# Designing a minibinder for a YugN-like protein

The target is a YugN-like family protein from Bacillales, possibly a single domain of it.

Target sequence: MKIENTGFENERVELSRLTDIMEDLGFDLAGQWDYERVTFDRKFETKEGTFYLRLQGYAVEGDIGGSHAIINLMTPLLGKHYYPHGVEYGEGETFPSNIVSTSTSLLKQAKERMDSIK

Starting sequence of the 91-residue binder: GNLYKRLSQADRAKFREVMIKVFARQGFDYLKLDPPPNPPPGTLGYRIVMGYRFMASYYARNVDRLSRMSEEEVADELVRENAEFERRHLQ

In silico complex, binder last:
Amino acid sequence: MKIENTGFENERVELSRLTDIMEDLGFDLAGQWDYERVTFDRKFETKEGTFYLRLQGYAVEGDIGGSHAIINLMTPLLGKHYYPHGVEYGEGETFPSNIVSTSTSLLKQAKERMDSIK
Amino acid sequence: GNLYKRLSQADRAKFREVMIKVFARQGFDYLKLDPPPNPPPGTLGYRIVMGYRFMASYYARNVDRLSRMSEEEVADELVRENAEFERRHLQ
């Protein structure tokens, strides 16, 4: 599930600052499948299943493994622990309303903190 | 890929634009693609991740030549080379 209208899409931020913000909100840096992408995951363990709130970006300046990088952010995603159908995260899945609302609140907090460091 | 990570930022930016074109020809939006990093063999995710890593390695090994080609020409070559890689290694 895409989480639209969060203000993250195409927003640019320095990676170390992004990492600090996201980790303070309980996101962890996840493994990456390509060489330009960074992924932050926030896990929700519930009686209804395990869900992930995912924020991704790709480097537009510098290098993710280097001393600095500028990250172009992508639309946040909500998904289940594993992929039932394809390779696009969270597609065709439904989520408990409390997970959606908590995810929206976390993204709002992250966006406010990102805006405050601009 | 170690060799890919040694490329200049300009060469890496071109590769990212080429990957958008390559994956679009396969019916994918590269920016929405999110397979797991270690997909099981025989899955679509495995083909995507292994294909991406092969193409990144191929691009890095040939960057002097490929940097002088258009993004469309590089995409054409990487699609052909990845198809050959799949025949040899993923079947």
């Amino acid at each position: 599930m895409k989480i639209e209208n969060t203000g993250f899409e195409n927003e640019r931020v320095e990676l170390s600052r992004l990492t600090d913000i996201m980790e303070d909100l309980g996101f962890d840096l996840a493994g990456q499948w390509d060489y330009e992408r960074v992924t932050f995951d926030r896990k929700f363990e519930t009686k209804e299943g395990t869900f992930y709130l995912r924020l991704q970006g790709y480097a537009v300046e510098g290098d993710i493994g280097g001393s600095h990088a500028i990250i172009n952010l992508m639309t946040p995603l909500l998904g289940k622990h594993y992929y039932p159908h394809g390779v696009e995260y969270g597609e065709g899945e439904t989520f408990p309303s409390n997970i959606v609302s908590t995810s929206t609140s976390l993204l709002k907090q992250a966006k406010e903190r990102m805006d405050s460091i601009k | 890929g170690n060799l890919y990570k040694r490329l200049s930022q300009a060469d890496r930016a071109k590769f990212r634009e080429v990957m958008i074109k390559v994956f679009a020809r396969q019916g994918f939006d590269y920016l929405k693609l999110d397979p797991p990093p270690n997909p099981p063999p025989g899955t679509l995710g495995y083909r995507i991740v292994m294909g991406y890593r092969f193409m990144a390695s191929y691009y890095a090994r040939n960057v002097d030549r490929l940097s002088r080609m258009s993004e469309e020409e590089v995409a054409d070559e990487l699609v052909r080379e990845n198809a050959e890689f799949e025949r040899r290694h993923l079947q």

The site combines strands and loops. One target loop presents aromatic W33 and Y35 among acidic D34 and E36, with further acids, E61 and D63, nearby. The binder meets this surface with two helices and its loops. All structures and effects described here are predictions, and none rests on a binding measurement. Each trial is compared with the baseline, the best design up to that point.

## Trial 1: Q9R

Q9, in the binder's first helix, rests against target E61. Arginine here is predicted to strengthen binding, and Q9R enters the baseline. R9 forms salt bridges with target E36 and D63, hydrogen-bonds to the backbone of A59 and G62, and lies against A59 and V60. A long cation with several hydrogen-bond donors probably suits this acidic patch.

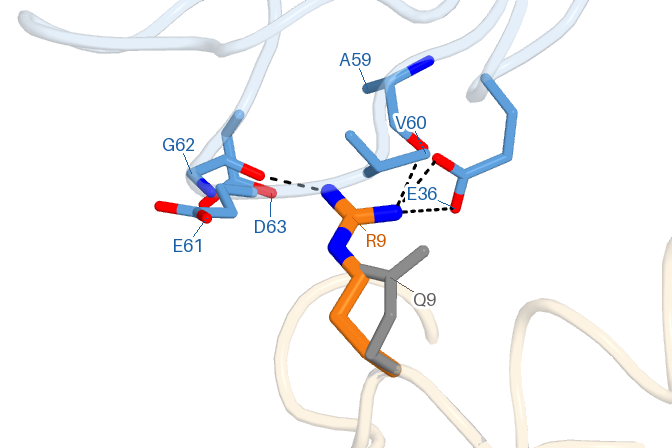
Q9R near target E36 and A59 to D63, with the old binder laid onto the new pose; the old side chain is gray, the new one orange and target residues blue. Each close-up shows one of several predicted models, with close polar atoms joined by dashes; the text counts only contacts that most of the models share.

## Trial 2: R12K

On the same helix, R12 pairs with target E36 and D63. Lysine is predicted to be tolerated, without a gain, so the baseline keeps R12. K12 retains only the D63 bridge, and binder Y4 loses its hydrogen bond to E36. Preserving the positive charge appears to be enough.

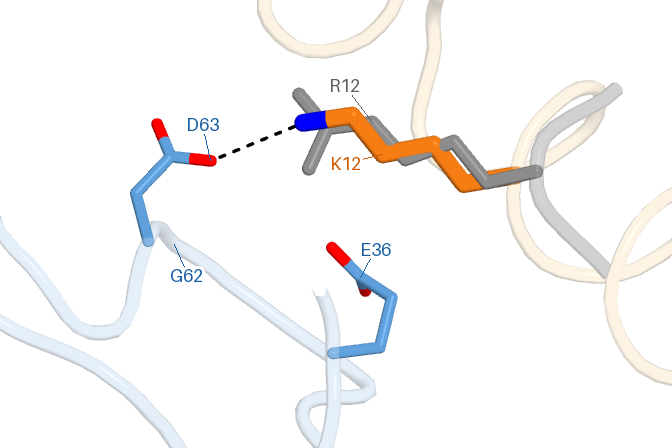
R12K beside target E36, G62 and D63.

## Trial 3: P35L and A56T

Binder loop residue P35 touches target W33, while A56, in the second helix, touches target Y35. Together these edits are predicted to weaken binding greatly, and neither is kept. Both new residues retain their partners, but binder I48 loses contact with W33. Larger side chains may disturb a close fit, though either edit could be responsible.

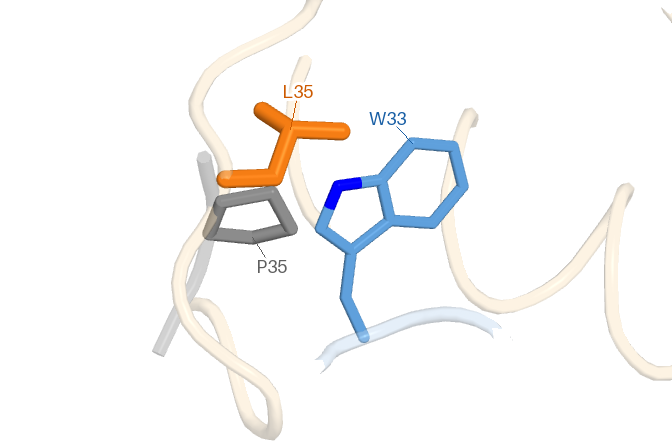
P35L beside target W33.

## Trial 4: P37I

P37, in the binder's loop, lies against target G31. Isoleucine is predicted to leave binding about the same, and proline stays. I37 reaches target Q32 as well as G31, but the added contact seems to count for little.

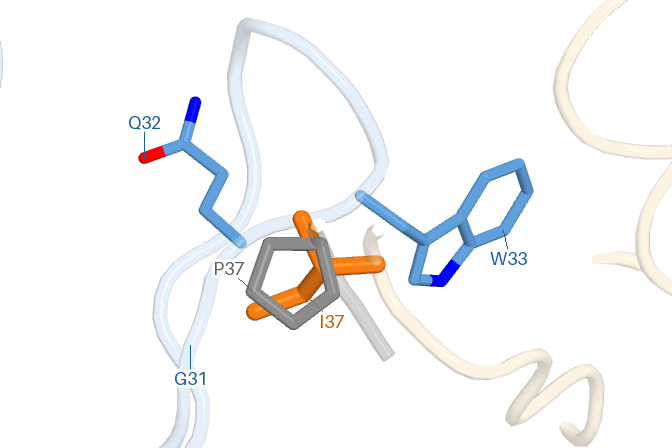
P37I with target G31, Q32 and W33.

## Trial 5: R9H and R12L

Binder R9 and R12 both form salt bridges with target E36 and D63, and R9 also bonds to the target backbone. Replacing both is predicted to destabilize the complex severely, so the arginines remain. The variant cannot be placed reliably on the target. Lost charge pairing is a likely cause, since leucine is neutral and histidine mostly so.

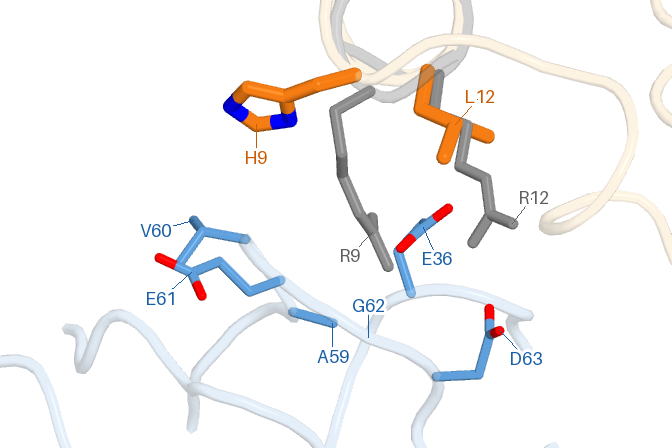
R9H and R12L near target E36 and A59 to D63, with the variant laid onto the earlier design's pose.

## Trial 6: L33A and Y52E

Binder L33 touches target W33 and hydrogen-bonds through its backbone to R37. Y52, in the second helix, covers target W33, D34 and Y35 and bonds to the Y35 backbone. The pair is predicted to be highly damaging and is dropped. No dependable binding arrangement emerges. Both edits remove nonpolar surface next to W33, and glutamate may also repel target D34, but their effects cannot be separated.

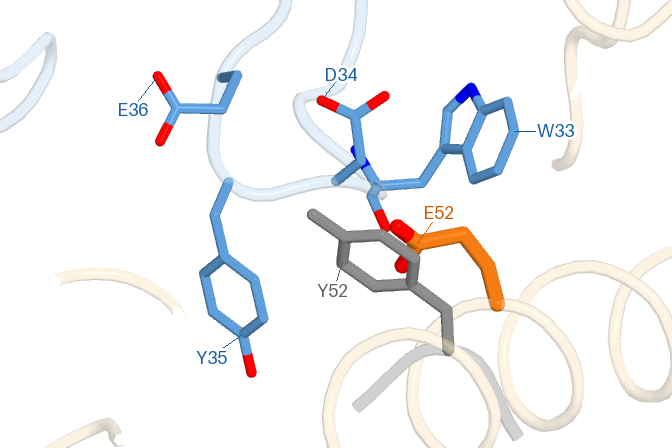
Y52E with target W33, D34, Y35 and E36.

## Trial 7: R9L and P37F

Binder R9 engages the target's acidic patch and adjoining backbone, and P37 meets target G31. This combination is predicted to diminish binding, leaving the baseline unchanged. L9 only grazes target V60, and F37 hardly reaches Q32. Losing the polar contacts of R9 is a plausible cause, although phenylalanine may contribute.

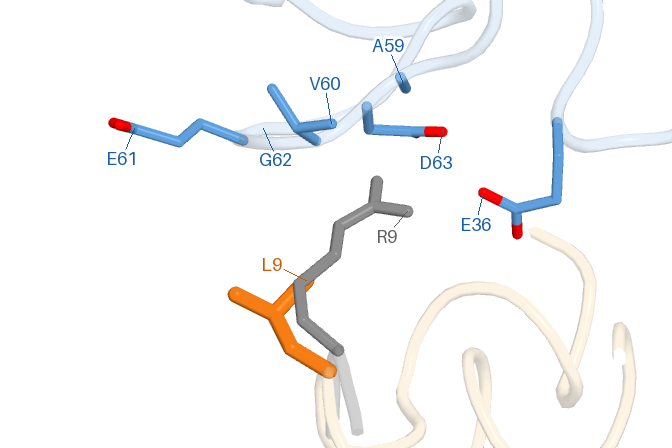
R9L near target E36 and A59 to D63.

## Trial 8: R12N

Asparagine replaces binder R12, the partner of target E36 and D63. The edit is predicted to weaken binding sharply and is not kept. The binder's placement becomes uncertain, so no new contacts can be assigned. Given that lysine is tolerated, this position probably needs positive charge, reach or both.

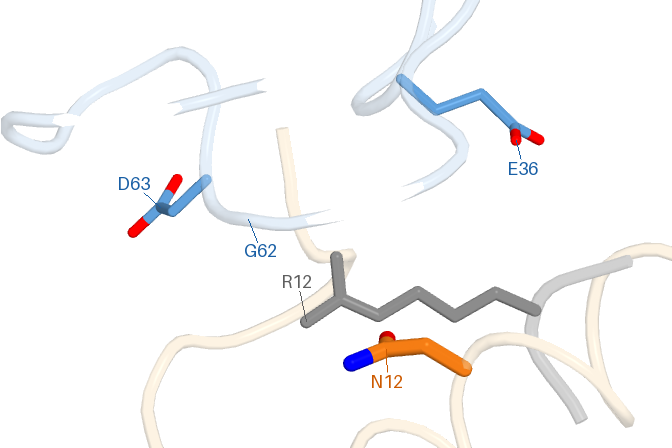
R12N beside target E36, G62 and D63.

## Trial 9: Y52K

The ring of binder Y52 lies across target W33, D34 and Y35. Lysine in its place is predicted to destabilize the complex greatly, and tyrosine stays. The prediction offers no trustworthy position for this variant. A flexible chain presumably cannot replace the broad ring, even with a charge that complements the nearby acids.

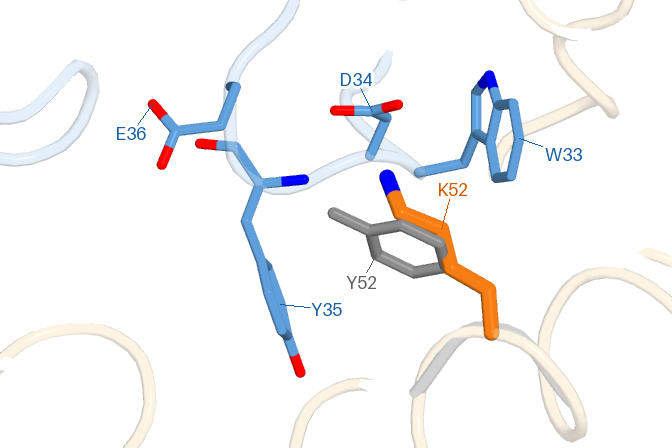
Y52K near target W33 to E36, with the variant laid onto the earlier design's pose.

## Trial 10: P35I and Y52T

Binder P35 and Y52 both touch target W33, with Y52 extending over D34 and Y35. The two edits are predicted to be very damaging, and both are discarded. How the variant would sit is unresolved. Threonine keeps a hydroxyl but lacks the ring's reach, which may explain the loss; removing proline could also loosen the binder's loop.

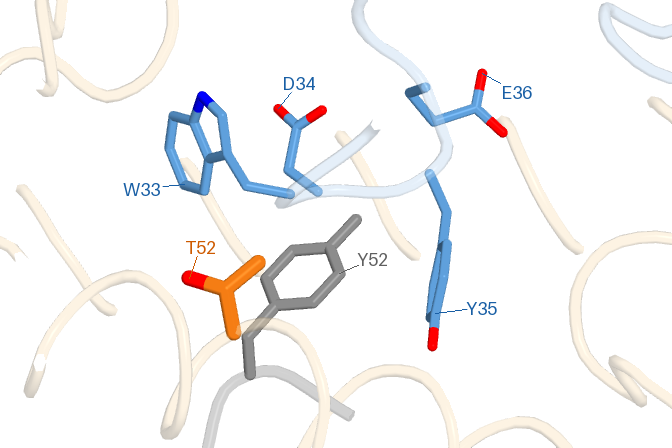
Y52T with target W33, D34, Y35 and E36.

## Trial 11: L31D and P37L

In the binder's loop, the L31 backbone hydrogen-bonds to target R37, and P37 touches target G31. These edits are predicted to boost binding, and both join the baseline. D31 keeps the backbone bond and adds contact with target M74, while L37 spreads over target G31, Q32 and W33. Either gain in packing might help, and this trial does not separate them.

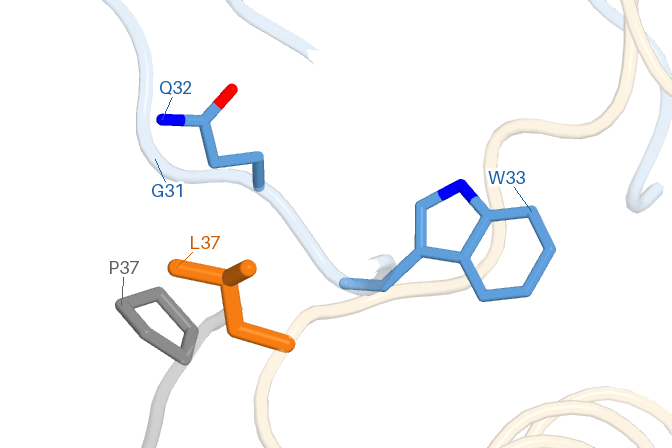
P37L with target G31, Q32 and W33.

## Trial 12: Y4R

Near the binder's N-terminus, Y4 rests on target Y35 and E36 and hydrogen-bonds to E36. Arginine is predicted to diminish binding greatly, so Y4 is retained. R4 finds no lasting partner, although binder L3 now touches target Y35 and binder F23 touches W33. Ring packing is probably the main loss, since the hydrogen bond disappears in trial 2 without evident cost.

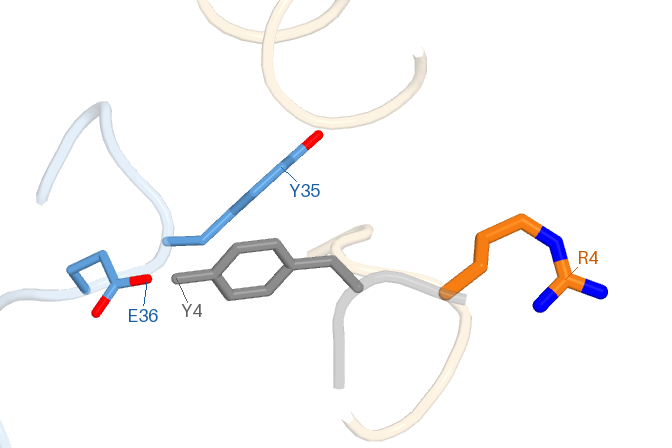
Y4R beside target Y35 and E36.

## Trial 13: Y52S

Serine replaces binder Y52, which covers target W33 to Y35 and bonds to the Y35 backbone. The edit is predicted to be severely damaging and is set aside. S52 merely brushes W33. Binder Y30 also loses its contacts with target W33 and D34, and binder L33 its backbone bond to W33, suggesting that the ring supports neighboring interactions as well as its own.

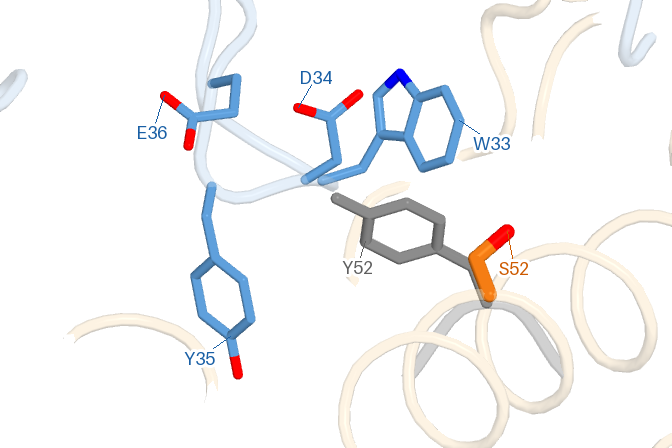
Y52S with target W33, D34, Y35 and E36.

## Trial 14: R12N

This edit now meets a baseline carrying D31 and L37, in which R12 still bridges target E36 and D63. It is again predicted to weaken binding greatly, and R12 stays. N12 makes no persistent contact. Binder R9 trades its E36 bridge for one with E61, binder R16 pairs with E36, and binder Y4 loses its hydrogen bond. This rearrangement apparently cannot replace a cation at position 12.

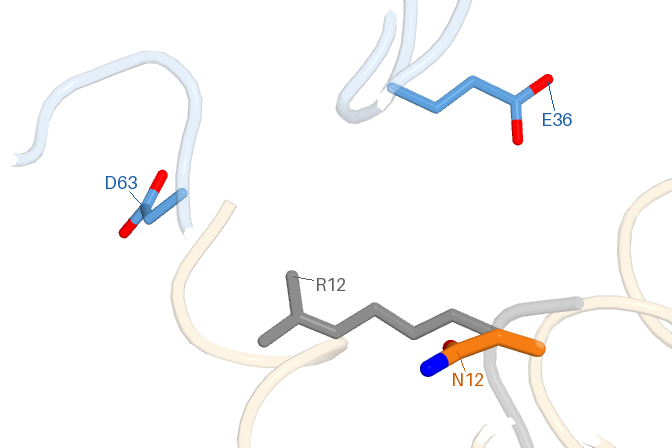
R12N beside target E36 and D63.

## Trial 15: K32M and L37P

Binder K32 touches target K2, forms a salt bridge with E91 and shares a backbone hydrogen bond with Y89. Binder L37 covers target G31 to W33. Methionine at 32 with proline restored at 37 is predicted to be advantageous, and both edits are carried forward.

M32 gives up the lysine's contacts and settles against target L77 and Y89, while P37 touches only G31. Nonpolar packing, and removing a positive charge beside target K2, may outweigh the lost polar bonds, though K32M is never tested alone.

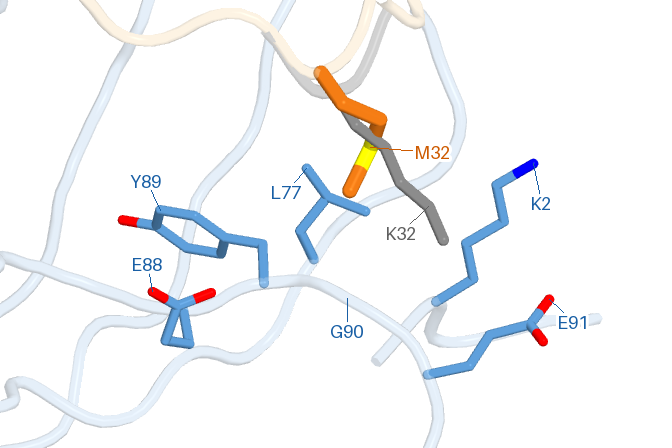
K32M among target K2, L77, E88, Y89, G90 and E91.

## Trial 16: R9E and M32E

Binder R9 pairs with target E36 and contacts A59 to G62, while M32 rests on target L77 and Y89. Glutamate at both positions is predicted to destabilize the complex markedly, and the baseline stands. E9 touches only target E61, E32 skims K2 and R37, and binder R12 loses its D63 bridge. Repulsion in the acidic patch and lost nonpolar packing may both contribute.

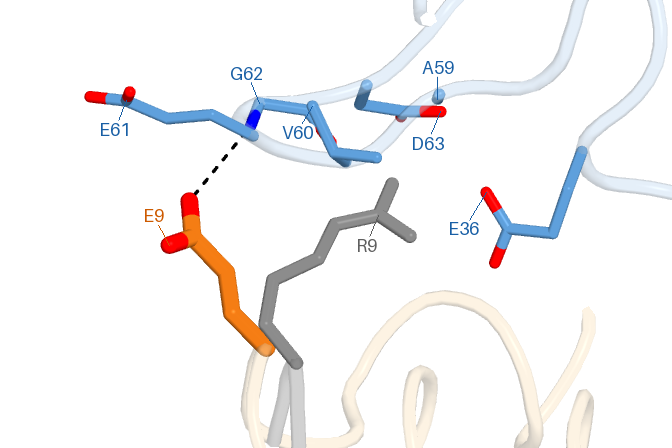
R9E near target E36 and A59 to D63.

## Trial 17: Y30M

Binder loop residue Y30 leans on target W33 and hydrogen-bonds to target D34, while its backbone bonds to R37. Methionine is predicted to weaken binding and is not adopted. M30 preserves only the backbone bond, and binder L33 loses its own bond to R37. A new salt bridge between binder D31 and target R37 seems insufficient to offset the missing ring and hydroxyl.

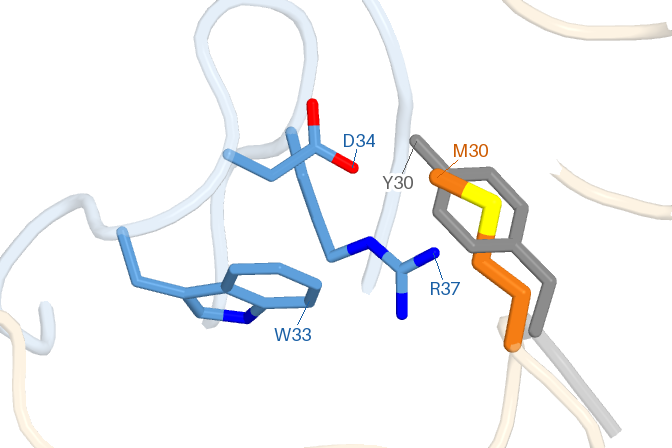
Y30M with target W33, D34 and R37.

## The resulting design: Q9R, L31D and K32M

The best design is the baseline from trial 15. Its three net edits are together predicted to strengthen binding greatly over the start, and its interface is modelled with confidence.

Final sequence: GNLYKRLSRADRAKFREVMIKVFARQGFDYDMLDPPPNPPPGTLGYRIVMGYRFMASYYARNVDRLSRMSEEEVADELVRENAEFERRHLQ

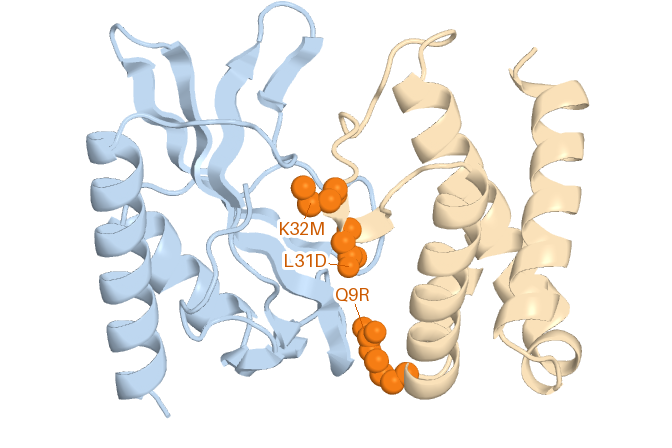
The whole final complex, with the target pale blue, the binder pale orange and side chains that differ from the start as orange spheres.

## What this target wants from a binder

The predictions favor long, positive side chains facing target E36 and D63. Arginine suits binder position 9, where it also reaches the target backbone, and either arginine or lysine serves at 12.

Around target W33 and Y35, they favor tyrosine at binder positions 4, 30 and 52, each combining ring packing with hydrogen bonding. The evidence is broadest for Y52, where every replacement tried is predicted to be highly damaging.

In the binder's loop, the favored design keeps backbone bonds to target R37, with D31 beside target M74 and nonpolar M32 against L77 and Y89. Support for these two residues comes only from paired edits. Binder position 37 appears permissive, accommodating proline, isoleucine or leucine.

The predictions argue against neutral or acidic replacements for the two arginines, against exchanging the interface tyrosines for nonaromatic residues, and against enlarging P35 and A56 together. Nearby acids alone do not justify a cation: at binder positions 4 and 52, the aromatic ring is strongly preferred.